# A nanobody against the ATP synthase epsilon chain

The target is the epsilon chain from Eubacteriales, a small subunit of the rotor of bacterial ATP synthase. The site is a largely hydrophobic face of beta strands, bordered by loops that carry acidic residues and by the chain's C-terminal tail.

Target sequence: MAELFTLRVVTPERVFCDEPVKMAELVTTEGQIGIYAGHVPTAAVVSPGILKIHWQDKVREASLMAGFIQILPETVTILAEAAEWPEEIKKQSSSAGGGYSR

Starting nanobody: QVKLEESGGGSVQAGGSLRLSCAASGHLSKYFIMGWFRQVPGKEREGVARIISGTDYTWYADSVRDRFTISQDNAKNTVYLQMNSLKLEDTAIYYCTLRTLTANKPGEVELVWGQGTQVTVSS

Backbone model:
């Protein structure tokens, strides 16, 4: 039985993800990180990039804009400016909401 | 509890400029996102600009890009919105917002709204 943690990804417009997952990978300003259940408490700035989510039986990738992440042993929460699944990116209106800069 | 103190706003002719300020006080986490939403009466609130505390990451709505600039004084937990080249459609109530996560409620997003500041652009 794989140990799971709750991954919660919140944007100004929606809760993008709020599910038990096995592992998550994302990019921070200090590098790419992978998170499993029981990870030590950590906070970091999220850089624009790919969020890769591993459930028990599937893996998906999403685009993730800048934000920050709070890592706790059983709960990982990302506040991001935007997050989208691949099928959402194909819709032409996604660029109308705004943009970020560094 | 986090409190937001807003200032600035008022009336200006089209093409003019205004600067809004918002200072956060209280128990602040290391990371939070501050910015503004605006609301025209009878319409839904819309995001205007946001900045991630202590970083250069900013976000702007397309309708204000290149006219508005959000900035921060991180030592004072204060953000500023410089609004240039104002248009009639920028008339709205502007609400300062702060979003953050608290350590004592894992996964819970805290969202704080200011009282709102009227901005009126006339021809």
């Amino acid at each position: 039985m794989a140990e799971l943690f709750t991954l919660r990804v919140v944007t100004p417009e929606r809760v993008f993800c709020d599910e038990p997952v096995k592992m998550a990978e994302l990019v921070t300003t200090e590098g790419q990180i992978g998170i499993y259940a029981g990870h030590v408490p950590t906070a970091a700035v999220v850089s624009p990039g790919i969020l890769k989510i591993h459930w028990q039986d599937k893996v998906r990738e999403a685009s993730l804009m800048a934000g920050f992440i709070q890592i706790l042993p059983e709960t990982v929460t990302i506040l991001a400016e935007a997050a989208e699944w691949p099928e959402e990116i194909k819709k032409q209106s996604s660029s109308a909401g705004g943009g970020y800069s560094r | 509890q986090v409190k937001l103190e807003e200032s600035g706003g008022g009336s200006v002719q089209a093409g003019g400029s205004l600067r809004l300020s918002c200072a956060a006080s209280g128990h602040l986490s290391k990371y939070f996102i501050m910015g503004w939403f605006r609301q025209v009466p009878g319409k839904e609130r819309e995001g205007v600009a946001r900045i991630i505390s202590g970083t250069d990451y900013t976000w702007y709505a397309d309708s204000v890009r290149d006219r508005f600039t959000i900035s921060q004084d991180n030592a004072k937990n204060t953000v500023y919105l410089q609004m240039n080249s104002l248009k009639l459609e920028d008339t709205a109530i502007y609400y300062c917002t702060l979003r953050t996560l608290t350590a004592n409620k894992p996964g819970e997003v805290e969202l704080v709204w200011g009282q709102g500041t009227q901005v009126t652009v006339s021809s």

All structures and binding effects described here come from modelling, and none is an experimental observation. Numbering runs sequentially along each chain and follows no antibody scheme. Mutations are always in the nanobody, and each mutant is built from, and compared with, the best design so far.

## CDR2 and the target's loops

The first mutant is Y31E/R50K/I52V/R99E. In CDR1, Tyr31 lies against target Ala43, Ala44, Val45 and Phe68, while Ile52 in CDR2 covers target Ala66 and Gly67. Arg50 and CDR3's Arg99 both form salt bridges with target Glu81. Computed binding goes down sharply, and no reliable complex emerges. An acid facing Glu81 and another on a hydrophobic patch are both plausible causes.

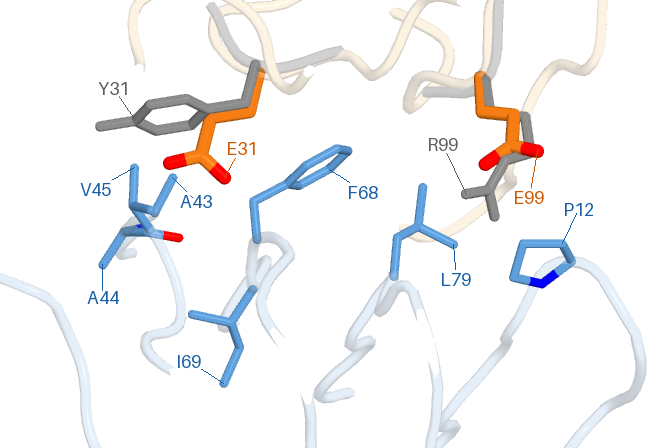
R99E and Y31E overlaid on the earlier pose near target Pro12, Val45 and Phe68, with old side chains gray, new ones orange and target residues blue. Only one of the repeated predictions is pictured each time, with dashes for its possible hydrogen bonds; only those that persist from model to model count as bonds in the text.

In Y57F/L101T/E108Q, the original Tyr57 rests among target Val45, Pro48, Ala66, Tyr100 and Arg102, hydrogen bonding to Ser47 and Arg102. Leu101 covers target Phe68, Gln70, Thr77 and Leu79, and Glu108 grazes target Arg8. The combination is predicted to be strongly deleterious, leaving the binding mode uncertain. It removes a hydroxyl and shrinks a hydrophobic side chain, and either could matter.

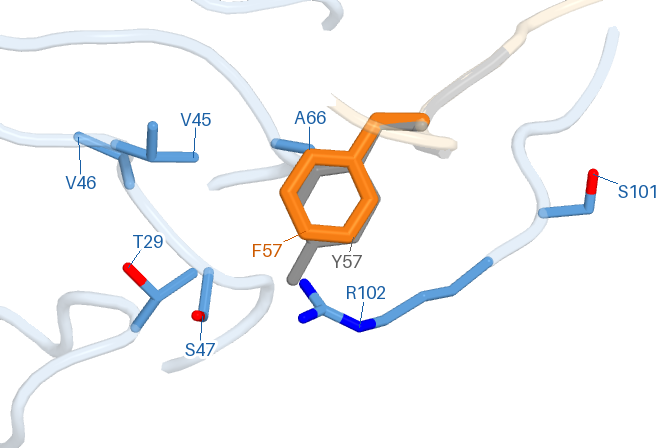
Y57F overlaid on the earlier pose, beside target Val45, Ser47, Ala66 and Arg102.

D56F/A103G/V109P changes Asp56, which touches target Arg102, Ala103, which has no lasting contact, and Val109, which sits on target Val10 and Leu79. The modelled interaction gets much weaker, with no dependable docking. Glycine and proline both alter backbone preferences, so CDR3 may lose its shape.

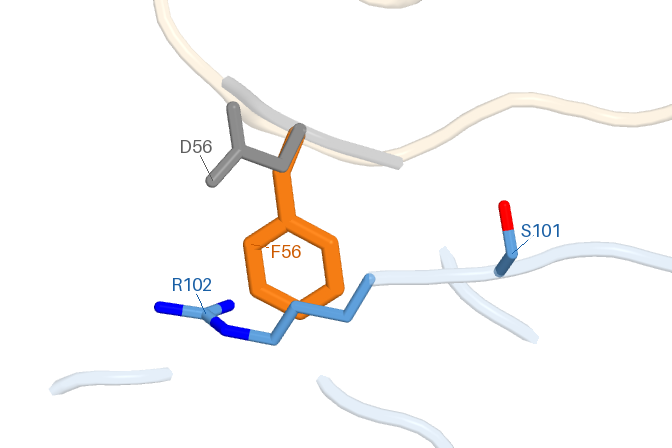
D56F superimposed on the earlier pose, near target Ser101 and Arg102.

Next comes I33L/Y57F/T58S/R99K. Ile33 contacts target Phe68, Thr58 hydrogen bonds to target Ser101, and Tyr57 and Arg99 have the partners described above. This mutant is far inferior by the score and cannot be placed with confidence. Each swap is conservative, but small changes in shape and hydrogen bonding may add up.

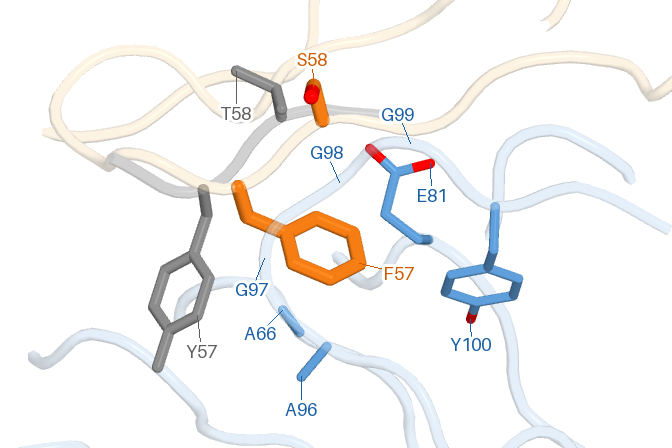
Y57F and T58S with target Ala66, Glu81 and the stretch from Ala96 to Tyr100.

## The CDR loops over the strand face

F32Y/P106E/V109R alters Phe32, which skims target Phe68, Pro106, which lies on target Leu72 and Thr75, and Val109, over target Val10 and Leu79. It is expected to be a much weaker binder, and its pose is unresolved. Charged groups are costly to bury against hydrocarbon, which may explain the loss.

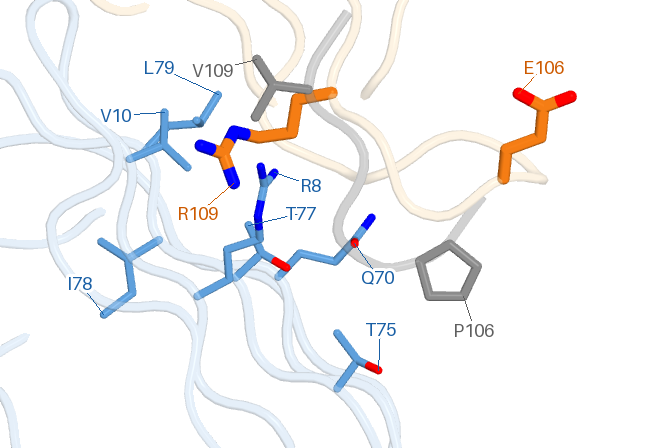
V109R and P106E overlaid on the earlier pose, near target Arg8, Val10, Thr75 and Leu79.

I33L/R50N/I52N replaces the nanobody residues that meet target Phe68, Glu81 and the Ala66–Gly67 pair, respectively. Computed binding falls steeply, and the model settles on no clear arrangement. Asn50 cannot form a salt bridge, and Asn52 brings a polar amide to a nonpolar spot, so both are suspects.

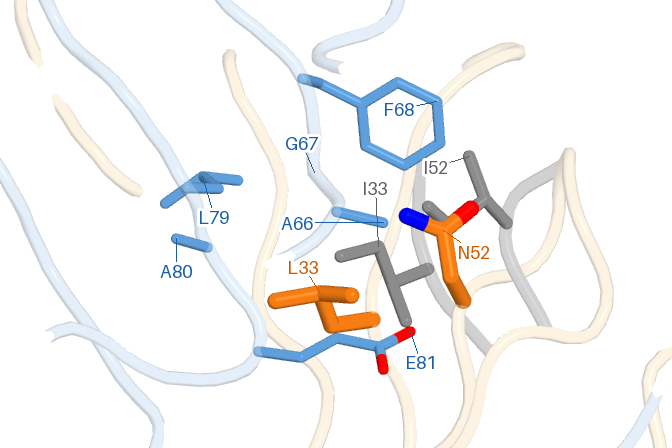
I52N and I33L with target Ala66, Gly67, Phe68 and Leu79.

I33L/I52R/Y57F/T58Y again changes Ile33 by target Phe68 and Ile52 over target Ala66 and Gly67, along with the CDR2 residues that hydrogen bond to target Ser47, Arg102 and Ser101. The set is predicted to be highly deleterious, with no trustworthy complex. Arginine may be too long and polar for position 52, though the other mutations cloud that reading.

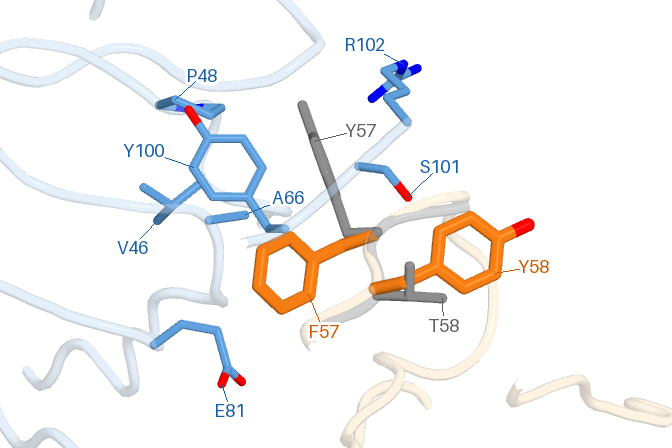
Y57F and T58Y placed on the earlier pose, near target Pro48, Ala66, Ser101 and Arg102.

I33V/Y57Q/V109A trims Ile33 at target Phe68, Tyr57 at target Val45 and Pro48, and Val109 at target Val10 and Leu79. The modelled interaction weakens greatly and the docking becomes uncertain. Nonpolar surface is taken from all three CDRs at once, possibly leaving too little to anchor them.

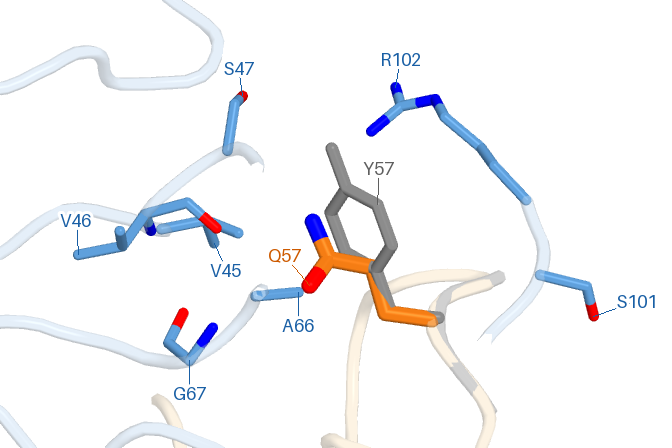
Y57Q overlaid on the earlier pose, beside target Val45, Ser47, Ala66 and Arg102.

R50L/D56G/L101G affects Arg50's salt bridge with target Glu81, Asp56's contact with target Arg102, and Leu101's seat between target Phe68 and Leu79. By the score it is markedly inferior, and no convincing pose is found. Losing a charge pair and an entire hydrophobic side chain together is a likely explanation.

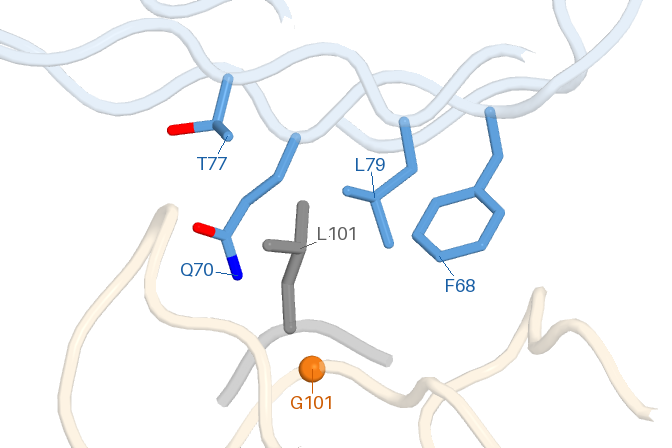
L101G set on the earlier pose, with target Phe68, Gln70, Thr77 and Leu79.

F32L/Y57F/L101I/G107A involves Phe32 and Leu101 near target Phe68, Tyr57 at target Ser47, and Gly107, whose backbone hydrogen bonds to target Arg8. A far weaker binder is expected, with no well-defined complex. Even a methyl group at 107 could strain the loop, and isoleucine branches differently from leucine, but neither effect is isolated.

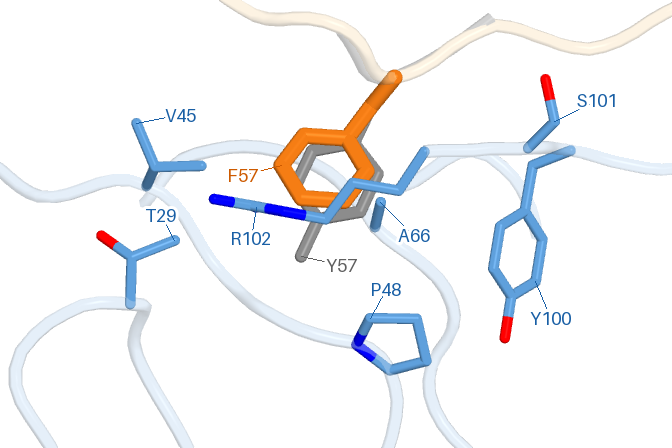
Y57F superimposed on the earlier pose, among target Thr29, Val45, Pro48 and Tyr100.

## The centre and rim of the interface

I52V/T100A/E108D/L111F shortens Ile52 over target Ala66 and Gly67 and changes the margins of CDR3. Thr100 grazes target Leu79, Glu108 grazes target Arg8, and Leu111 has no persistent partner. Computed binding goes up, and this becomes the best design so far, with all four mutations carried forward.

Val52 keeps the old contacts and adds target Phe68 and Glu81, while the new CDR3 residues touch little or nothing. Ile33 moves from target Phe68 to Leu79, Ala80 and Glu81, and Tyr31 loses target Ala44 and Val45. Arg50 now forms its salt bridge with target Glu13. The smaller valine may let the nanobody settle differently, although I52V also appears in the very first mutant and cannot be credited alone.

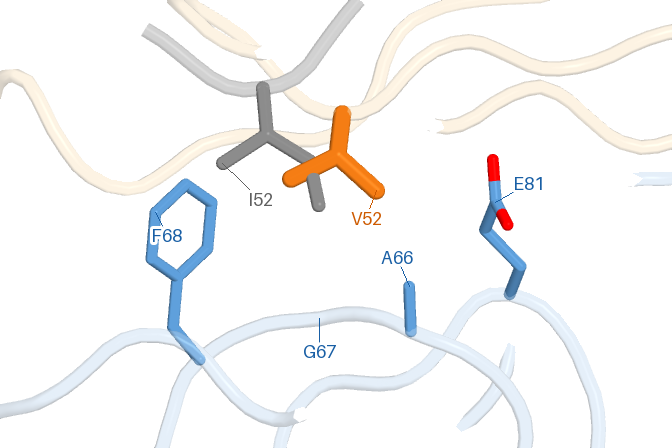
I52V with target Ala66, Gly67, Phe68 and Glu81.

On this background, Y57W/L101T/G107F changes Tyr57, still hydrogen bonded to target Ser47, and Leu101, now on target Thr77 and Leu79. It also replaces Gly107, whose backbone bonds to target Arg8 and Gln70. The mutations are predicted to be severely deleterious, and the placement is unreliable. A ring at 107 may crowd a close backbone approach, while Thr101 offers less nonpolar surface.

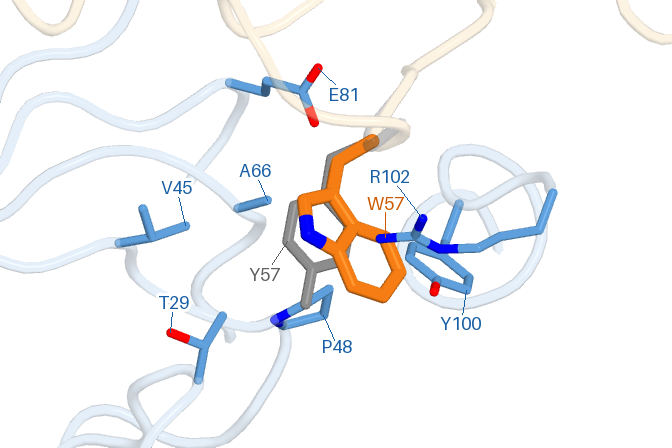
Y57W overlaid on the earlier pose, near target Thr29, Val45, Pro48 and Tyr100.

R50K/S53L/L101E/D108G replaces Arg50, which pairs with target Glu13 and hydrogen bonds to the Glu81 backbone, and Leu101 on target Thr77 and Leu79. Ser53 and Asp108 only brush target Phe68 and Arg8. The modelled interaction becomes far weaker, with no firm binding mode. Lysine keeps the charge but may not bridge both partners, and glutamate probably suits the Leu79 surface poorly.

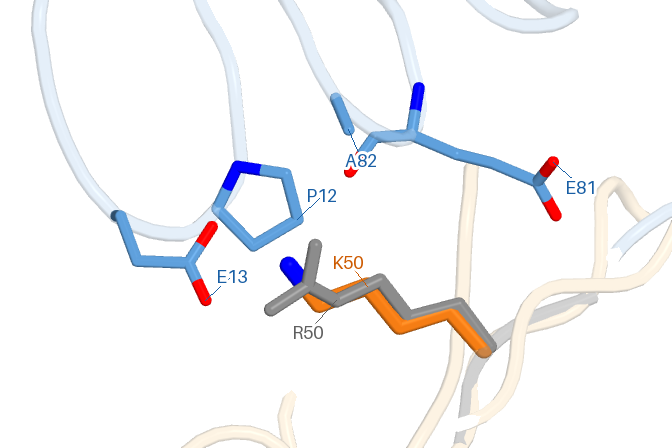
R50K placed on the earlier pose, with target Pro12, Glu13, Glu81 and Ala82.

In Y31I/D56Q/T58A/G107L, the outgoing Tyr31 touches target Ala43 and Phe68, Asp56 meets target Arg102, and Thr58 hydrogen bonds to target Ser101. Gly107 makes its backbone bonds to target Arg8 and Gln70. The mutant scores as greatly inferior and yields no credible pose. As before, a side chain at 107 may be the obstacle, perhaps compounded by removal of the Thr58 hydroxyl.

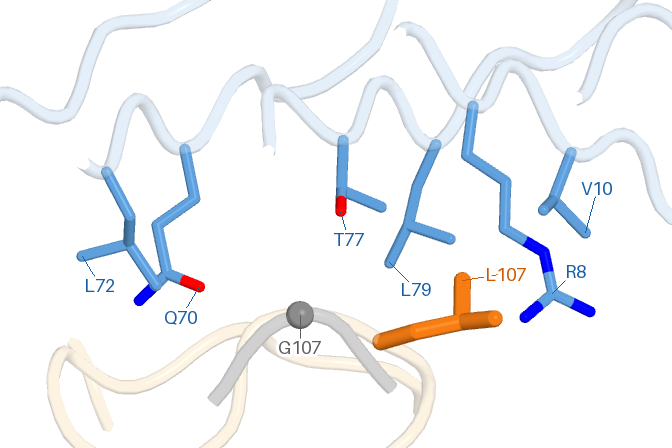
G107L with target Arg8, Val10, Gln70 and Thr77.

I33W/R50E/W59R/P106L changes Ile33, Arg50 and Trp59, which all contact target Glu81, and Pro106, which rests on target Leu72. Computed binding drops a long way, and the complex is poorly defined. Glu50 would probably be repelled by target Glu13 and Glu81, and tryptophan may be too bulky for position 33.

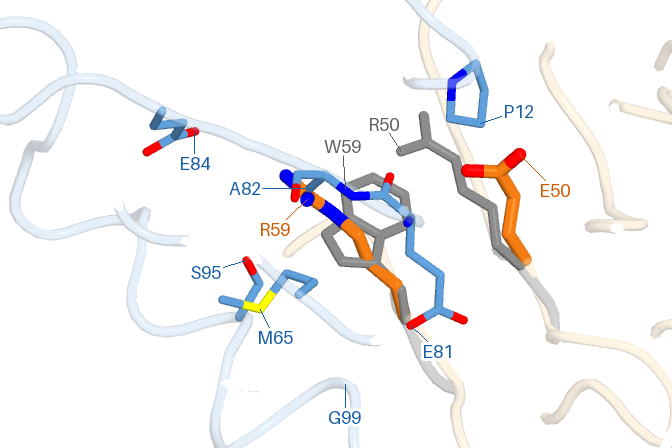
W59R and R50E overlaid on the earlier pose, near target Pro12, Met65, Glu81 and Ala82.

## CDR1, the base of CDR3 and position 57

L28I/F32Y/R99L changes Leu28, which has no stable contact, and Phe32, which skims target Phe68 and Leu79. Arg99 lies against target Pro12 and Leu79 and hydrogen bonds to the target's Thr11 backbone. The combination is predicted to be strongly beneficial, and it becomes the best design so far, keeping all three mutations.

Leu99 lies against target Val10, Thr11, Pro12 and Leu79, while Ile28 and Tyr32 remain peripheral. Elsewhere, Trp59 gains target Ala82, Leu101 gains target Gln70 and Val109 gains target Leu79, while nanobody Arg65 leaves target Gly98. Leucine probably fits this nonpolar patch better than a charged residue, which is consistent with the earlier Glu99 and Lys99 mutants. It is the likeliest contributor, though it is never tested alone.

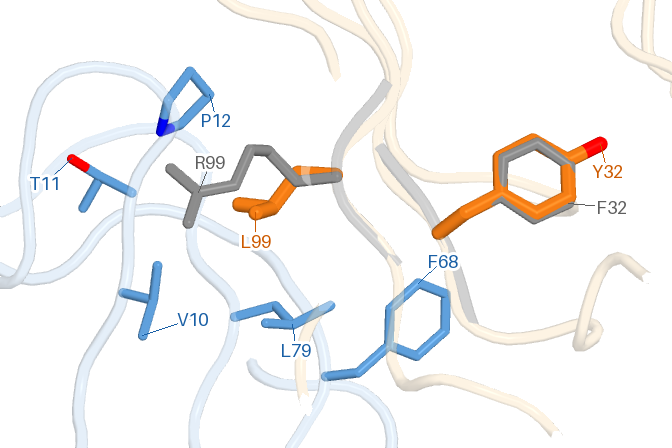
R99L and F32Y with target Val10, Thr11, Pro12, Phe68 and Leu79.

Y32F/A100F/F111H varies Tyr32 and Ala100, which graze target Phe68 and Leu79 respectively, and Phe111, which now rests on target Pro12. It is predicted to be neutral and is not carried forward. The replacements keep the same contacts. Tyr57 gains a hydrogen bond to target Arg102, Pro106 meets target Leu72, and Gly107 loses its bond to target Gln70. These rim positions seem tolerant, and the Tyr32 hydroxyl appears dispensable.

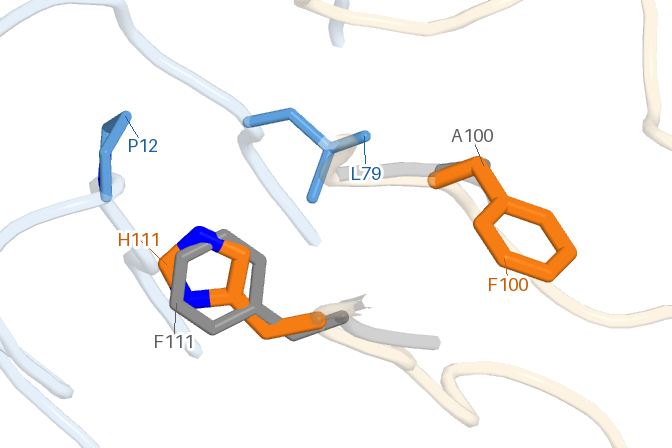
F111H and A100F beside target Pro12 and Leu79.

Y32H/I33F/I51V/Y57L alters Tyr32 and Ile51, in marginal contact with target Phe68 and Glu81, and Ile33, on target Leu79, Ala80 and Glu81. Tyr57 spans target Thr29, Val45, Ser47, Pro48, Ala66 and Tyr100. This mutant is expected to be a much weaker binder.

Leu57 retains only target Ala66, and Phe33 trades target Glu81 for Pro12. His32 and Val51 stay marginal. Arg50 loses its packing against target Glu13, Val52 loses target Gly67 and Trp59 loses target Ala82. The larger ring at 33 may disturb the centre of the interface, and the lost Tyr57 contacts could add to that.

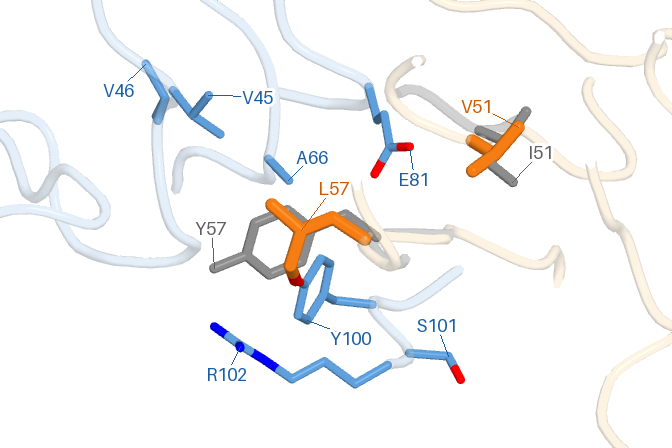
Y57L and I51V with target Val45, Ala66, Glu81 and Tyr100.

Y31K/Y57K/F111Y replaces Tyr31 on target Phe68, Tyr57 with its broad contact around target Ser47, and Phe111 on target Pro12. Computed binding stays about level, so the best design so far stands.

Lys31 still touches target Phe68, and Tyr111 adds a hydrogen bond to the target's Pro12 backbone. Lys57 keeps only target Ala66, while Thr55 loses target Val45 and Leu101 loses target Gln70. The contacts do not fully explain the tie, although the new bond may offset some losses. Tyr57 is apparently not essential in this background, so its removal alone may not account for the earlier declines.

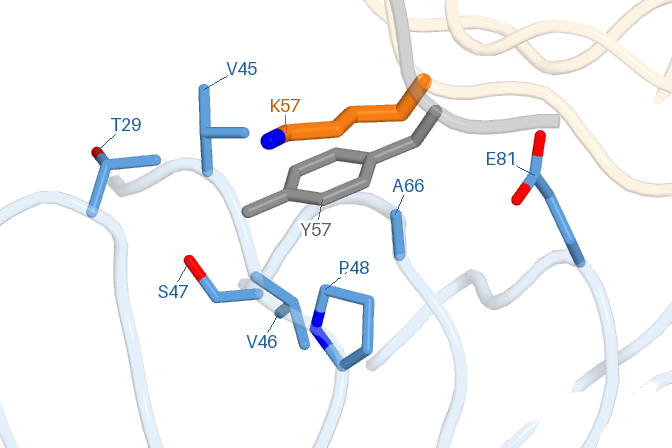
Y57K among target Thr29, Val45, Ser47, Pro48 and Ala66.

## The interface as a whole

The best design overall carries L28I/F32Y/I52V/R99L/T100A/E108D/L111F. It is expected to be a much stronger binder than the starting nanobody, and its interface is modelled with confidence.

Final sequence: QVKLEESGGGSVQAGGSLRLSCAASGHISKYYIMGWFRQVPGKEREGVARIVSGTDYTWYADSVRDRFTISQDNAKNTVYLQMNSLKLEDTAIYYCTLLALTANKPGDVEFVWGQGTQVTVSS

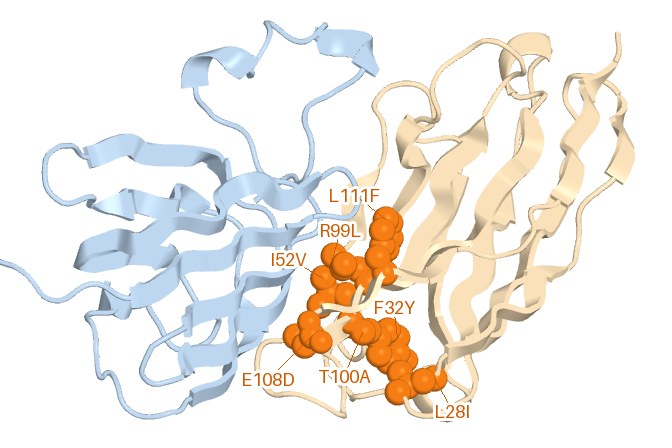
The whole final complex, with the target pale blue, the nanobody pale orange and the side chains that differ from the start as orange spheres.

Every mutant combines several mutations, so preferences at single positions are inferences. The predictions favor hydrophobic CDR3 side chains over target Val10, Pro12, Thr77 and Leu79, supplied by Leu99, Leu101 and Val109. They also favor glycine at nanobody position 107, whose backbone bonds to target Gln70 and Thr77 in the final model.

At the centre, the predictions favor compact aliphatic residues, with Ile33 against target Leu79 to Glu81 and Val52 against target Ala66 to Phe68. Beside them, Arg50 pairs with target Glu13 and bonds to the Glu81 backbone, and Trp59 covers target Glu81 and Ala82. Nanobody positions 32, 100 and 111 allow some variety. Tyr31 and Tyr57 are reasonable defaults, though lysines there are tolerated alongside Tyr111.

The models disfavor combinations that put charge on the hydrophobic strand face, shrink Leu101 or Val109, add bulk at nanobody positions 33 or 107, or replace Arg50, even with lysine.